Mutating a minibinder against a dinitrogenase cofactor biosynthesis protein

The target is the dinitrogenase iron-molybdenum cofactor biosynthesis protein from Paenibacillaceae.

Target sequence: MEFQVAVASLDGVLINQHFGKNREFLIYRIQDNGEYELAERRELAAPCQSGQHHEDALVQAAKQLQDCSFVLVARIGPGAEKILAAHGIKAFEIYDRIDRAIDRLIQYLNGIKKKQESSTS

Starting binder sequence: QNFRDELYDFLIEAFQPIFELGNEDAYEKVARKILKEAKKIRSEEEFEKAKKEWKKYAKKALKEIELQ

Co-folded model of the target and the binder:
């Protein structure tokens, strides 16, 4: 029930970075009761070699975020989205305040839970 | 504080045209200065003064990017 969300932000207030070139993510821990906190400012390791393929860098980023269930970014390409999904990470495109975006994510997840419970009854 | 929420909502709106260009580097160049200033705003009076300057700066920057 507890999970983590990685957020791409220039300023710690808005979700305003694209996935791919950014190296810092804010990691939020979300508890079952809907409370959340900033747990970590995570800087991803740089790719090792010049001339590296873009896809390899995306895979390395996804591996470094595998403890997160979700990524919130202002924009993400379909290739990167697929790579994150292959690592168990669902991406959401959102350009908004972090606080409002996390609240929306929690509401979305609660709605899925209610729909699933109704389907099984 | 409600005025800080309004401040960031205003910035989302003011940057929307530049953000919609889809160029992250262009957005970052424009946004970094204003976002840094926004953190220093301590009152609604300071925010109201800054609004006009931020609107002007965002409009000028958008025109310069589009002319490239």
């Amino acid at each position: 029930m507890e999970f983590q969300v990685a957020v791409a932000s220039l300023d710690g207030v808005l979700i305003n970075q694209h996935f791919g070139k950014n190296r810092e993510f804010l990691i939020y821990r979300i508890q079952d009761n809907g409370e959340y906190e900033l747990a970590e400012r995570r800087e991803l390791a740089a790719p090792c070699q010049s001339g590296q393929h873009h896809e390899d860098a995306l895979v390395q980023a996804a591996k470094q975020l595998q403890d997160c269930s979700f990524v919130l970014v202002a924009r993400i390409g379909p290739g990167a989205e697929k790579i994150l999904a292959a690592h168990g990470i669902k991406a959401f495109e959102i350009y908004d305040r972090i606080d409002r975006a996390i609240d929306r994510l929690i509401q979305y997840l609660n709605g899925i839970k209610k729909k699933q419970e109704s389907s099984t009854s | 504080q409600n005025f800080r929420d309004e401040l960031y909502d205003f910035l989302i709106e003011a940057f929307q045209p530049i953000f919609e260009l889809g160029n992250e580097d262009a957005y970052e160049k424009v946004a970094r200065k204003i976002l840094k200033e926004a953190k220093k705003i301590r009152s609604e009076e300071e925010f109201e003064k800054a609004k006009k300057e931020w609107k002007k700066y965002a409009k000028k920057a958008l025109k310069e990017i589009e002319l490239q």

Every structure and binding outcome here is a computed prediction, and nothing has been measured.

What do L35R and K39R, both in the binder's second helix, do to the starting design? They are predicted to weaken binding greatly. In the starting design, which serves as the reference, both residues rest against target D11, and K39 hydrogen bonds to its backbone. Arginines might seem natural partners for an aspartate, but the mutant cannot be placed reliably on the target. There are thus no new contacts to interpret, and neither mutation can be blamed alone. Both are dropped.

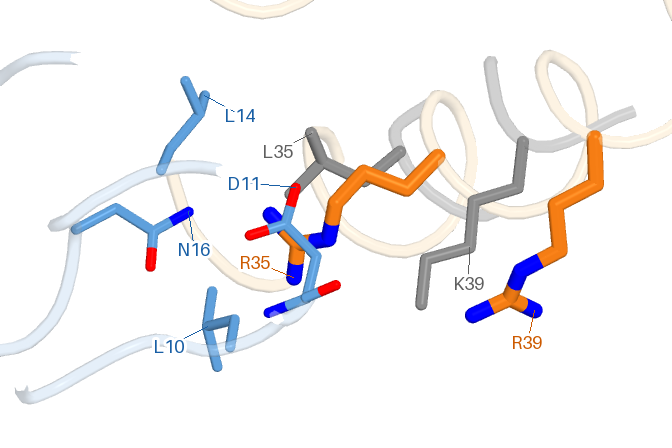
L35R and K39R are laid onto the reference pose, with old side chains in gray, new ones in orange, and target L10, D11, L14 and N16 in blue. The close-ups each come from a single predicted structure, whose polar contacts are dashed; some don't hold up in repeat predictions, and the text doesn't count them.

How does Y8W, in the first helix, fare? The predicted effect is negative. The tyrosine lies against target V13, L14 and R97, and the tryptophan keeps the same neighbours. Elsewhere, binder D9 is no longer near the like charge of target D96, which should if anything help. The contacts do not explain the loss, though the larger ring may fit this surface less well. Y8 stays.

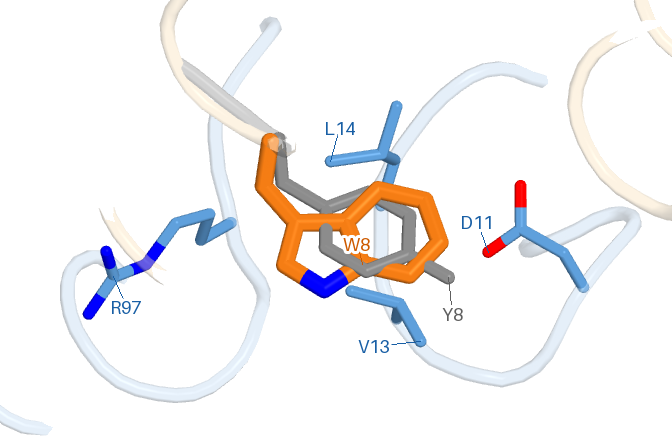
Y8W is shown with target D11, V13, L14 and R97.

What follows from D25F in the second helix? The modelled interface deteriorates. The aspartate only grazes target K21, and the phenylalanine finds no lasting partner. Binder Y27 also loses its hydrogen bond to target Y95, while binder D9 again leaves the vicinity of target D96. Removing a negative charge near a lysine, along with that lost bond, may account for the result. The reference keeps D25.

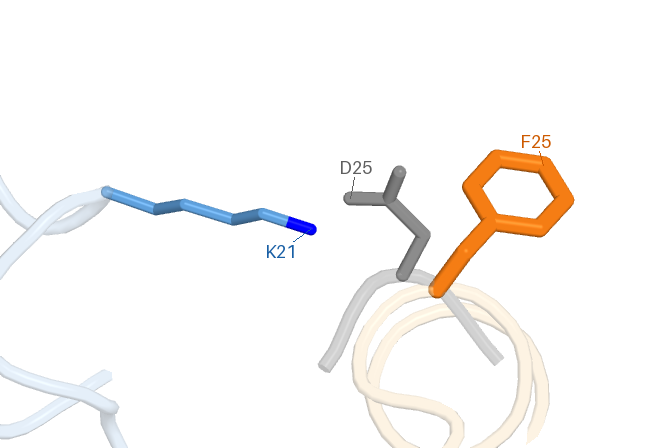
D25F is shown beside target K21.

What if F15R in the first helix is combined with L35H in the second? Predicted binding falls sharply, and the pair is discarded. In the reference, F15 brushes target Y95 and L35 leans on target D11, whereas the mutant has no dependable bound arrangement. Replacing hydrophobic side chains with polar ones could disturb the interface or the packing of the binder's own helices, but the two effects cannot be told apart, nor can the two mutations.

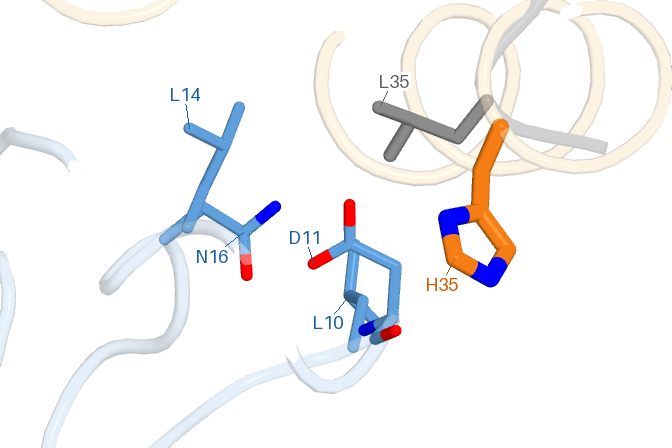
L35H is laid onto the reference pose near target L10, D11, L14 and N16.

What is the effect of K59D, a charge reversal in the third helix? Predicted binding is essentially unchanged. Neither lysine nor aspartate makes lasting contact with the target, which probably explains why so different a side chain is tolerated. The starting design remains the reference.

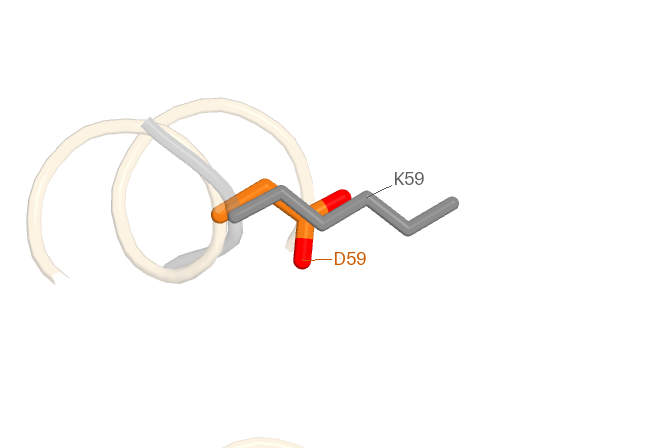
K59D is shown, with no target residue close enough to be drawn.

How does the design respond to Q16K in the first helix? This mutation is predicted to strengthen binding. The glutamine sits against target Y95, while the lysine has no persistent target partner, so the contacts offer no clear reason for the gain. Glutamine may be an awkward neighbour for that ring, or lysine may suit the binder's helix better, but both ideas are conjecture. The Q16K mutant becomes the reference.

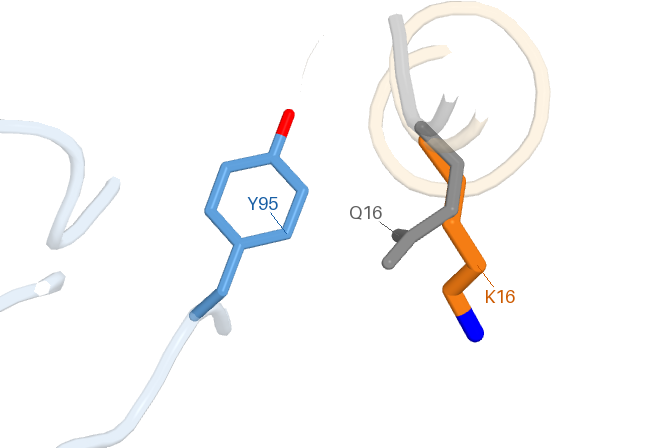
Q16K is shown with target Y95.

What does E24R, in the second helix, do to this new reference? The predicted effect is strongly negative. The glutamate lies against target H18 and hydrogen bonds to its backbone. Arginine still touches H18 but loses the bond, and the separation of binder D9 from target D96 does not compensate. A carboxylate can accept a hydrogen bond from a backbone NH, whereas an arginine side chain is a donor. Its positive charge may also be unwelcome near target K21. E24 is retained.

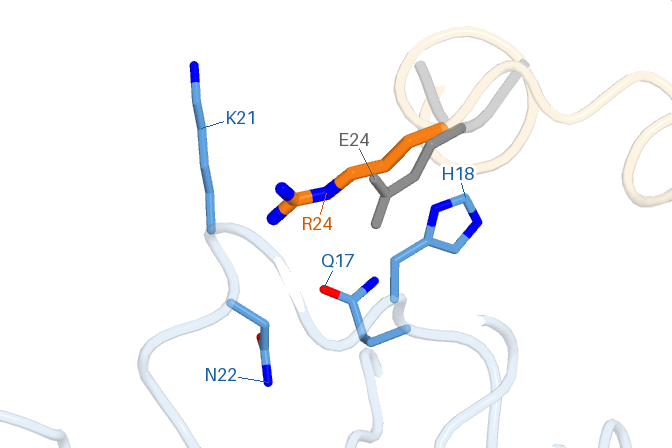
E24R is shown with target Q17, H18, K21 and N22.

And what about E24P at the same position? The modelled interface deteriorates, though less than with arginine. Proline keeps the contact with target H18, but its side chain cannot make the glutamate's hydrogen bond. A backbone hydrogen bond between binder D5 and target R97 also disappears. Together, the two mutants suggest that touching H18 is not enough and that a polar link to this loop matters. The reference stands.

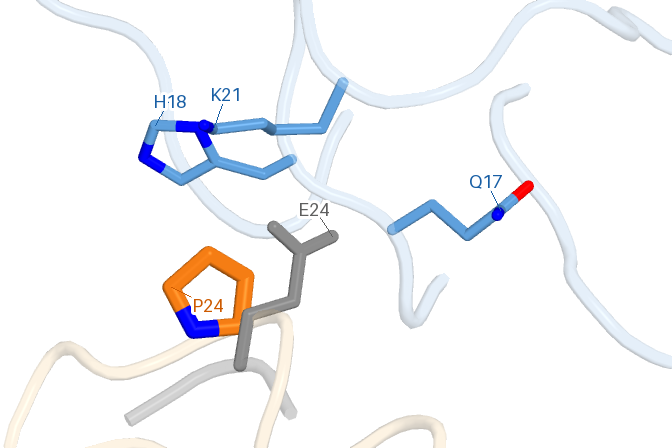
E24P is shown with target Q17, H18 and K21.

What happens when F19Y adds a hydroxyl to a ring in the first helix? It is predicted to weaken binding severely. The phenylalanine nestles among target A74, R75 and Y95, with a backbone hydrogen bond to R75. Tyrosine stays against A74 and Y95 and gains a hydrogen bond to the backbone of A74, but it loses both the packing and the bond with R75. The hydroxyl plausibly forces the ring into a poorer position, so a new hydrogen bond need not be a net gain. F19 stays.

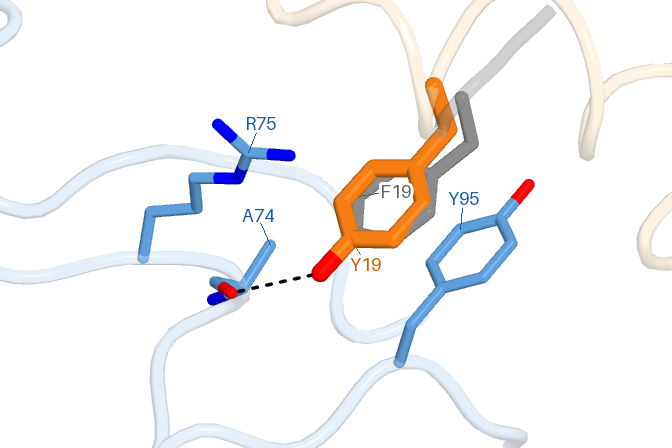
F19Y is shown with target A74, R75 and Y95.

How do I12L in the first helix and E24Q in the second perform together? The modelled interface improves. Leucine touches target L14, Y95 and D96, just as isoleucine does. Glutamine exchanges the glutamate's bond to the backbone of target H18 for one to the backbone of target N16. It also hydrogen bonds to H18 and lies along target Q17, H18 and K21. The visible changes are at position 24, but a differently branched side chain can fit the same neighbours better, so this mutant alone cannot assign the credit. Both mutations join Q16K in the reference.

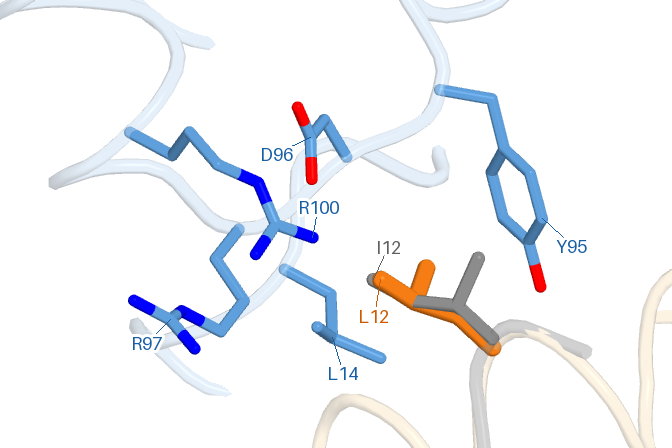
I12L is shown with target L14, Y95, D96, R97 and R100.

What comes of Y8I and Y27L, which put aliphatic side chains in place of tyrosines in the first and second helices? The predicted effect is large and negative. In the reference, Y8 covers target V13, L14 and R97, while Y27 meets target N16 and Y95 and hydrogen bonds to the latter. The mutant yields no trustworthy pose. The smaller side chains probably cannot replace the broad rings or the hydroxyl bond, although the share of each mutation is unknown. Both tyrosines are kept.

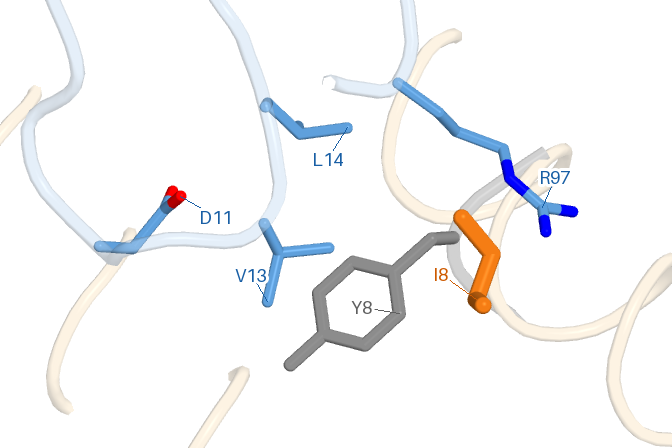
Y8I is shown with target D11, V13, L14 and R97.

What do D5N in the first helix and K29A in the second change? Predicted binding stays about level. D5 forms a salt bridge and a backbone hydrogen bond with target R97, but it also sits near the like charge of target D99. Asparagine still touches R97 while shedding those bonds and the repulsion, so loss and relief may roughly cancel. Position 29 has no lasting target contact as either lysine or alanine. Neither mutation is adopted.

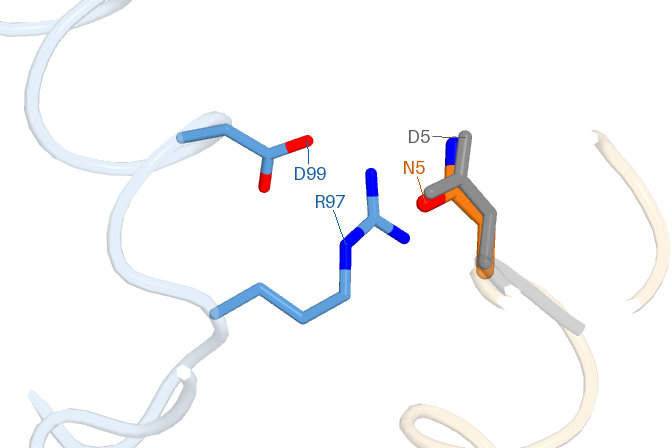
D5N is shown with target R97 and D99.

What if Q24E restores the glutamate while L12 stays in place? The predicted effect is about neutral. The glutamine's wider contacts with target N16, Q17, H18 and K21 give way to the earlier arrangement, with glutamate against H18 and bonded to its backbone. Binder Y27 also regains contact with target L10. Because undoing E24Q makes so little difference, I12L is the likely source of the pair's earlier gain, even though its neighbours do not change. The reference keeps Q24.

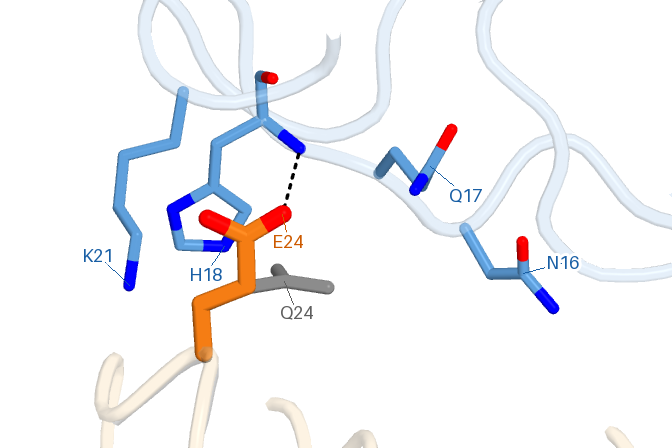
Q24E is shown with target N16, Q17, H18 and K21.

How does K49A in the third helix turn out? The modelled interface is about as good as before. Neither side chain engages the target. A salt bridge between binder D25 and target K21 is lost elsewhere, which suggests that this bridge is dispensable and that the cost of D25F may involve more than charge. K49A is not carried forward.

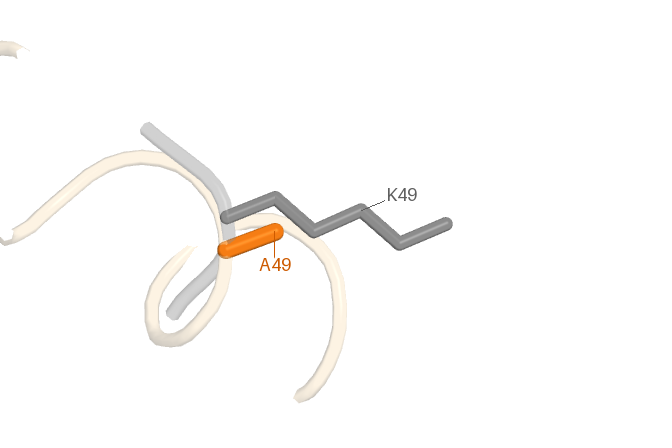
K49A is shown, with no target residue near enough to be drawn.

What results from D9E and L12D, both in the first helix? They are predicted to weaken binding drastically. In the reference, D9 forms salt bridges with target R97 and R100, and L12 fits against target L14, Y95 and D96. No reliable complex emerges for the mutant. D9E preserves the charge, whereas L12D puts an acid where it would face hydrophobic surface and another acid. That makes L12D the likelier cause, but the mutations are not tested separately. Both are rejected.

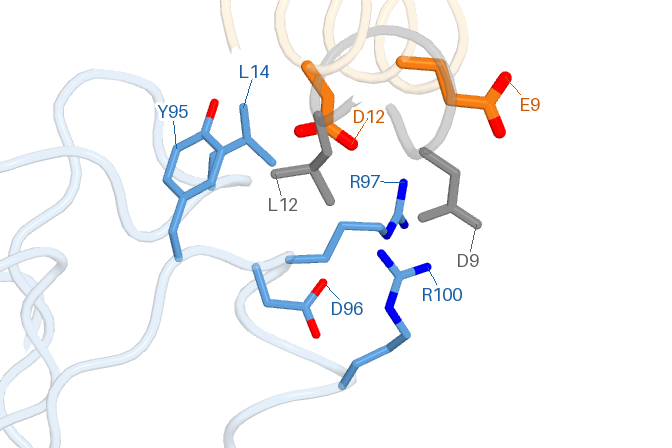
L12D and D9E are shown with target L14, Y95, D96, R97 and R100.

What is the outcome of F15Y in the first helix with Y27G in the second? The modelled interface deteriorates greatly, and the binder shifts on the target. Where F15 only skims target Y95, the new tyrosine lies against target L14, N16 and Y95. Glycine, however, gives up all that Y27 does at N16 and Y95. Binder L12 and K16 gain backbone hydrogen bonds with target Y95, and K16 now rests against it. Meanwhile, binder D5 no longer packs against target R97, binder Y8 leaves target L14, and binder F19 loses its backbone bond with target R75. Y15 may be moving into the space Y27 vacates, at the expense of the overall fit, and glycine may also loosen the helix. The reference is unchanged.

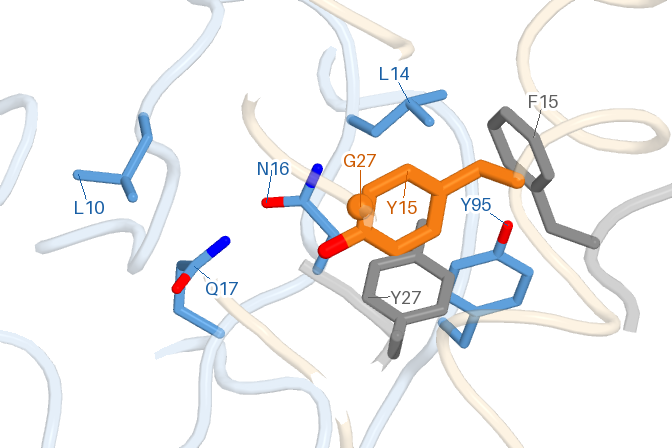
F15Y and Y27G are shown with target L10, L14, N16, Q17 and Y95.

The best design overall carries I12L, Q16K and E24Q, and it is predicted to bind far better than the starting design, with a confidently modelled interface.

Final binder sequence: QNFRDELYDFLLEAFKPIFELGNQDAYEKVARKILKEAKKIRSEEEFEKAKKEWKKYAKKALKEIELQ

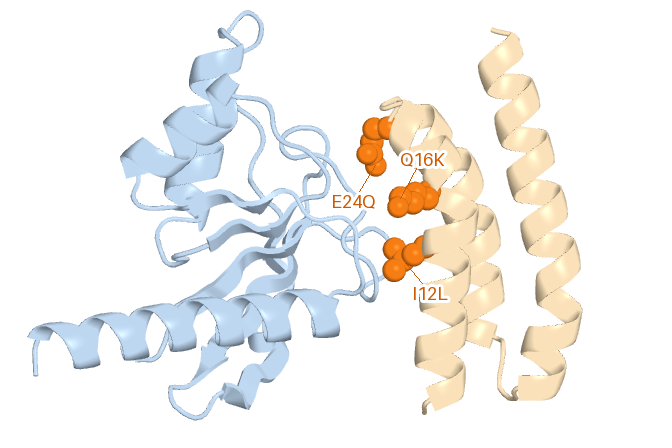
The final complex is shown with the target in pale blue, the binder in pale orange, and the side chains that differ from the start as orange spheres.

The predictions favor a binder that lays its first two helices across the target's loops. On the first helix, they favor tyrosine at position 8 against target V13, L14 and R97, a hydrophobic residue at 12 (apparently leucine over isoleucine) against target L14 and Y95, and phenylalanine at 19 among target A74, R75 and Y95. Binder D9 pairs with target R97 and R100, while the charge at position 5 seems optional. Lysine is preferred to glutamine at 16, for reasons the contacts leave open.

On the second helix, the predictions favor glutamine or glutamate at 24, either of which can hydrogen bond to the target backbone around N16 to H18, and they support keeping Y27 against target N16 and Y95. They disfavor tryptophan at 8, tyrosine at 19, arginine or proline at 24, and phenylalanine at 25. On the evidence of paired mutations only, they also warn against an acid at 12, smaller side chains in place of Y8 and Y27, and polar replacements for L35. Positions 29, 49 and 59 make no lasting target contact, and the changes tried there are predicted to matter little.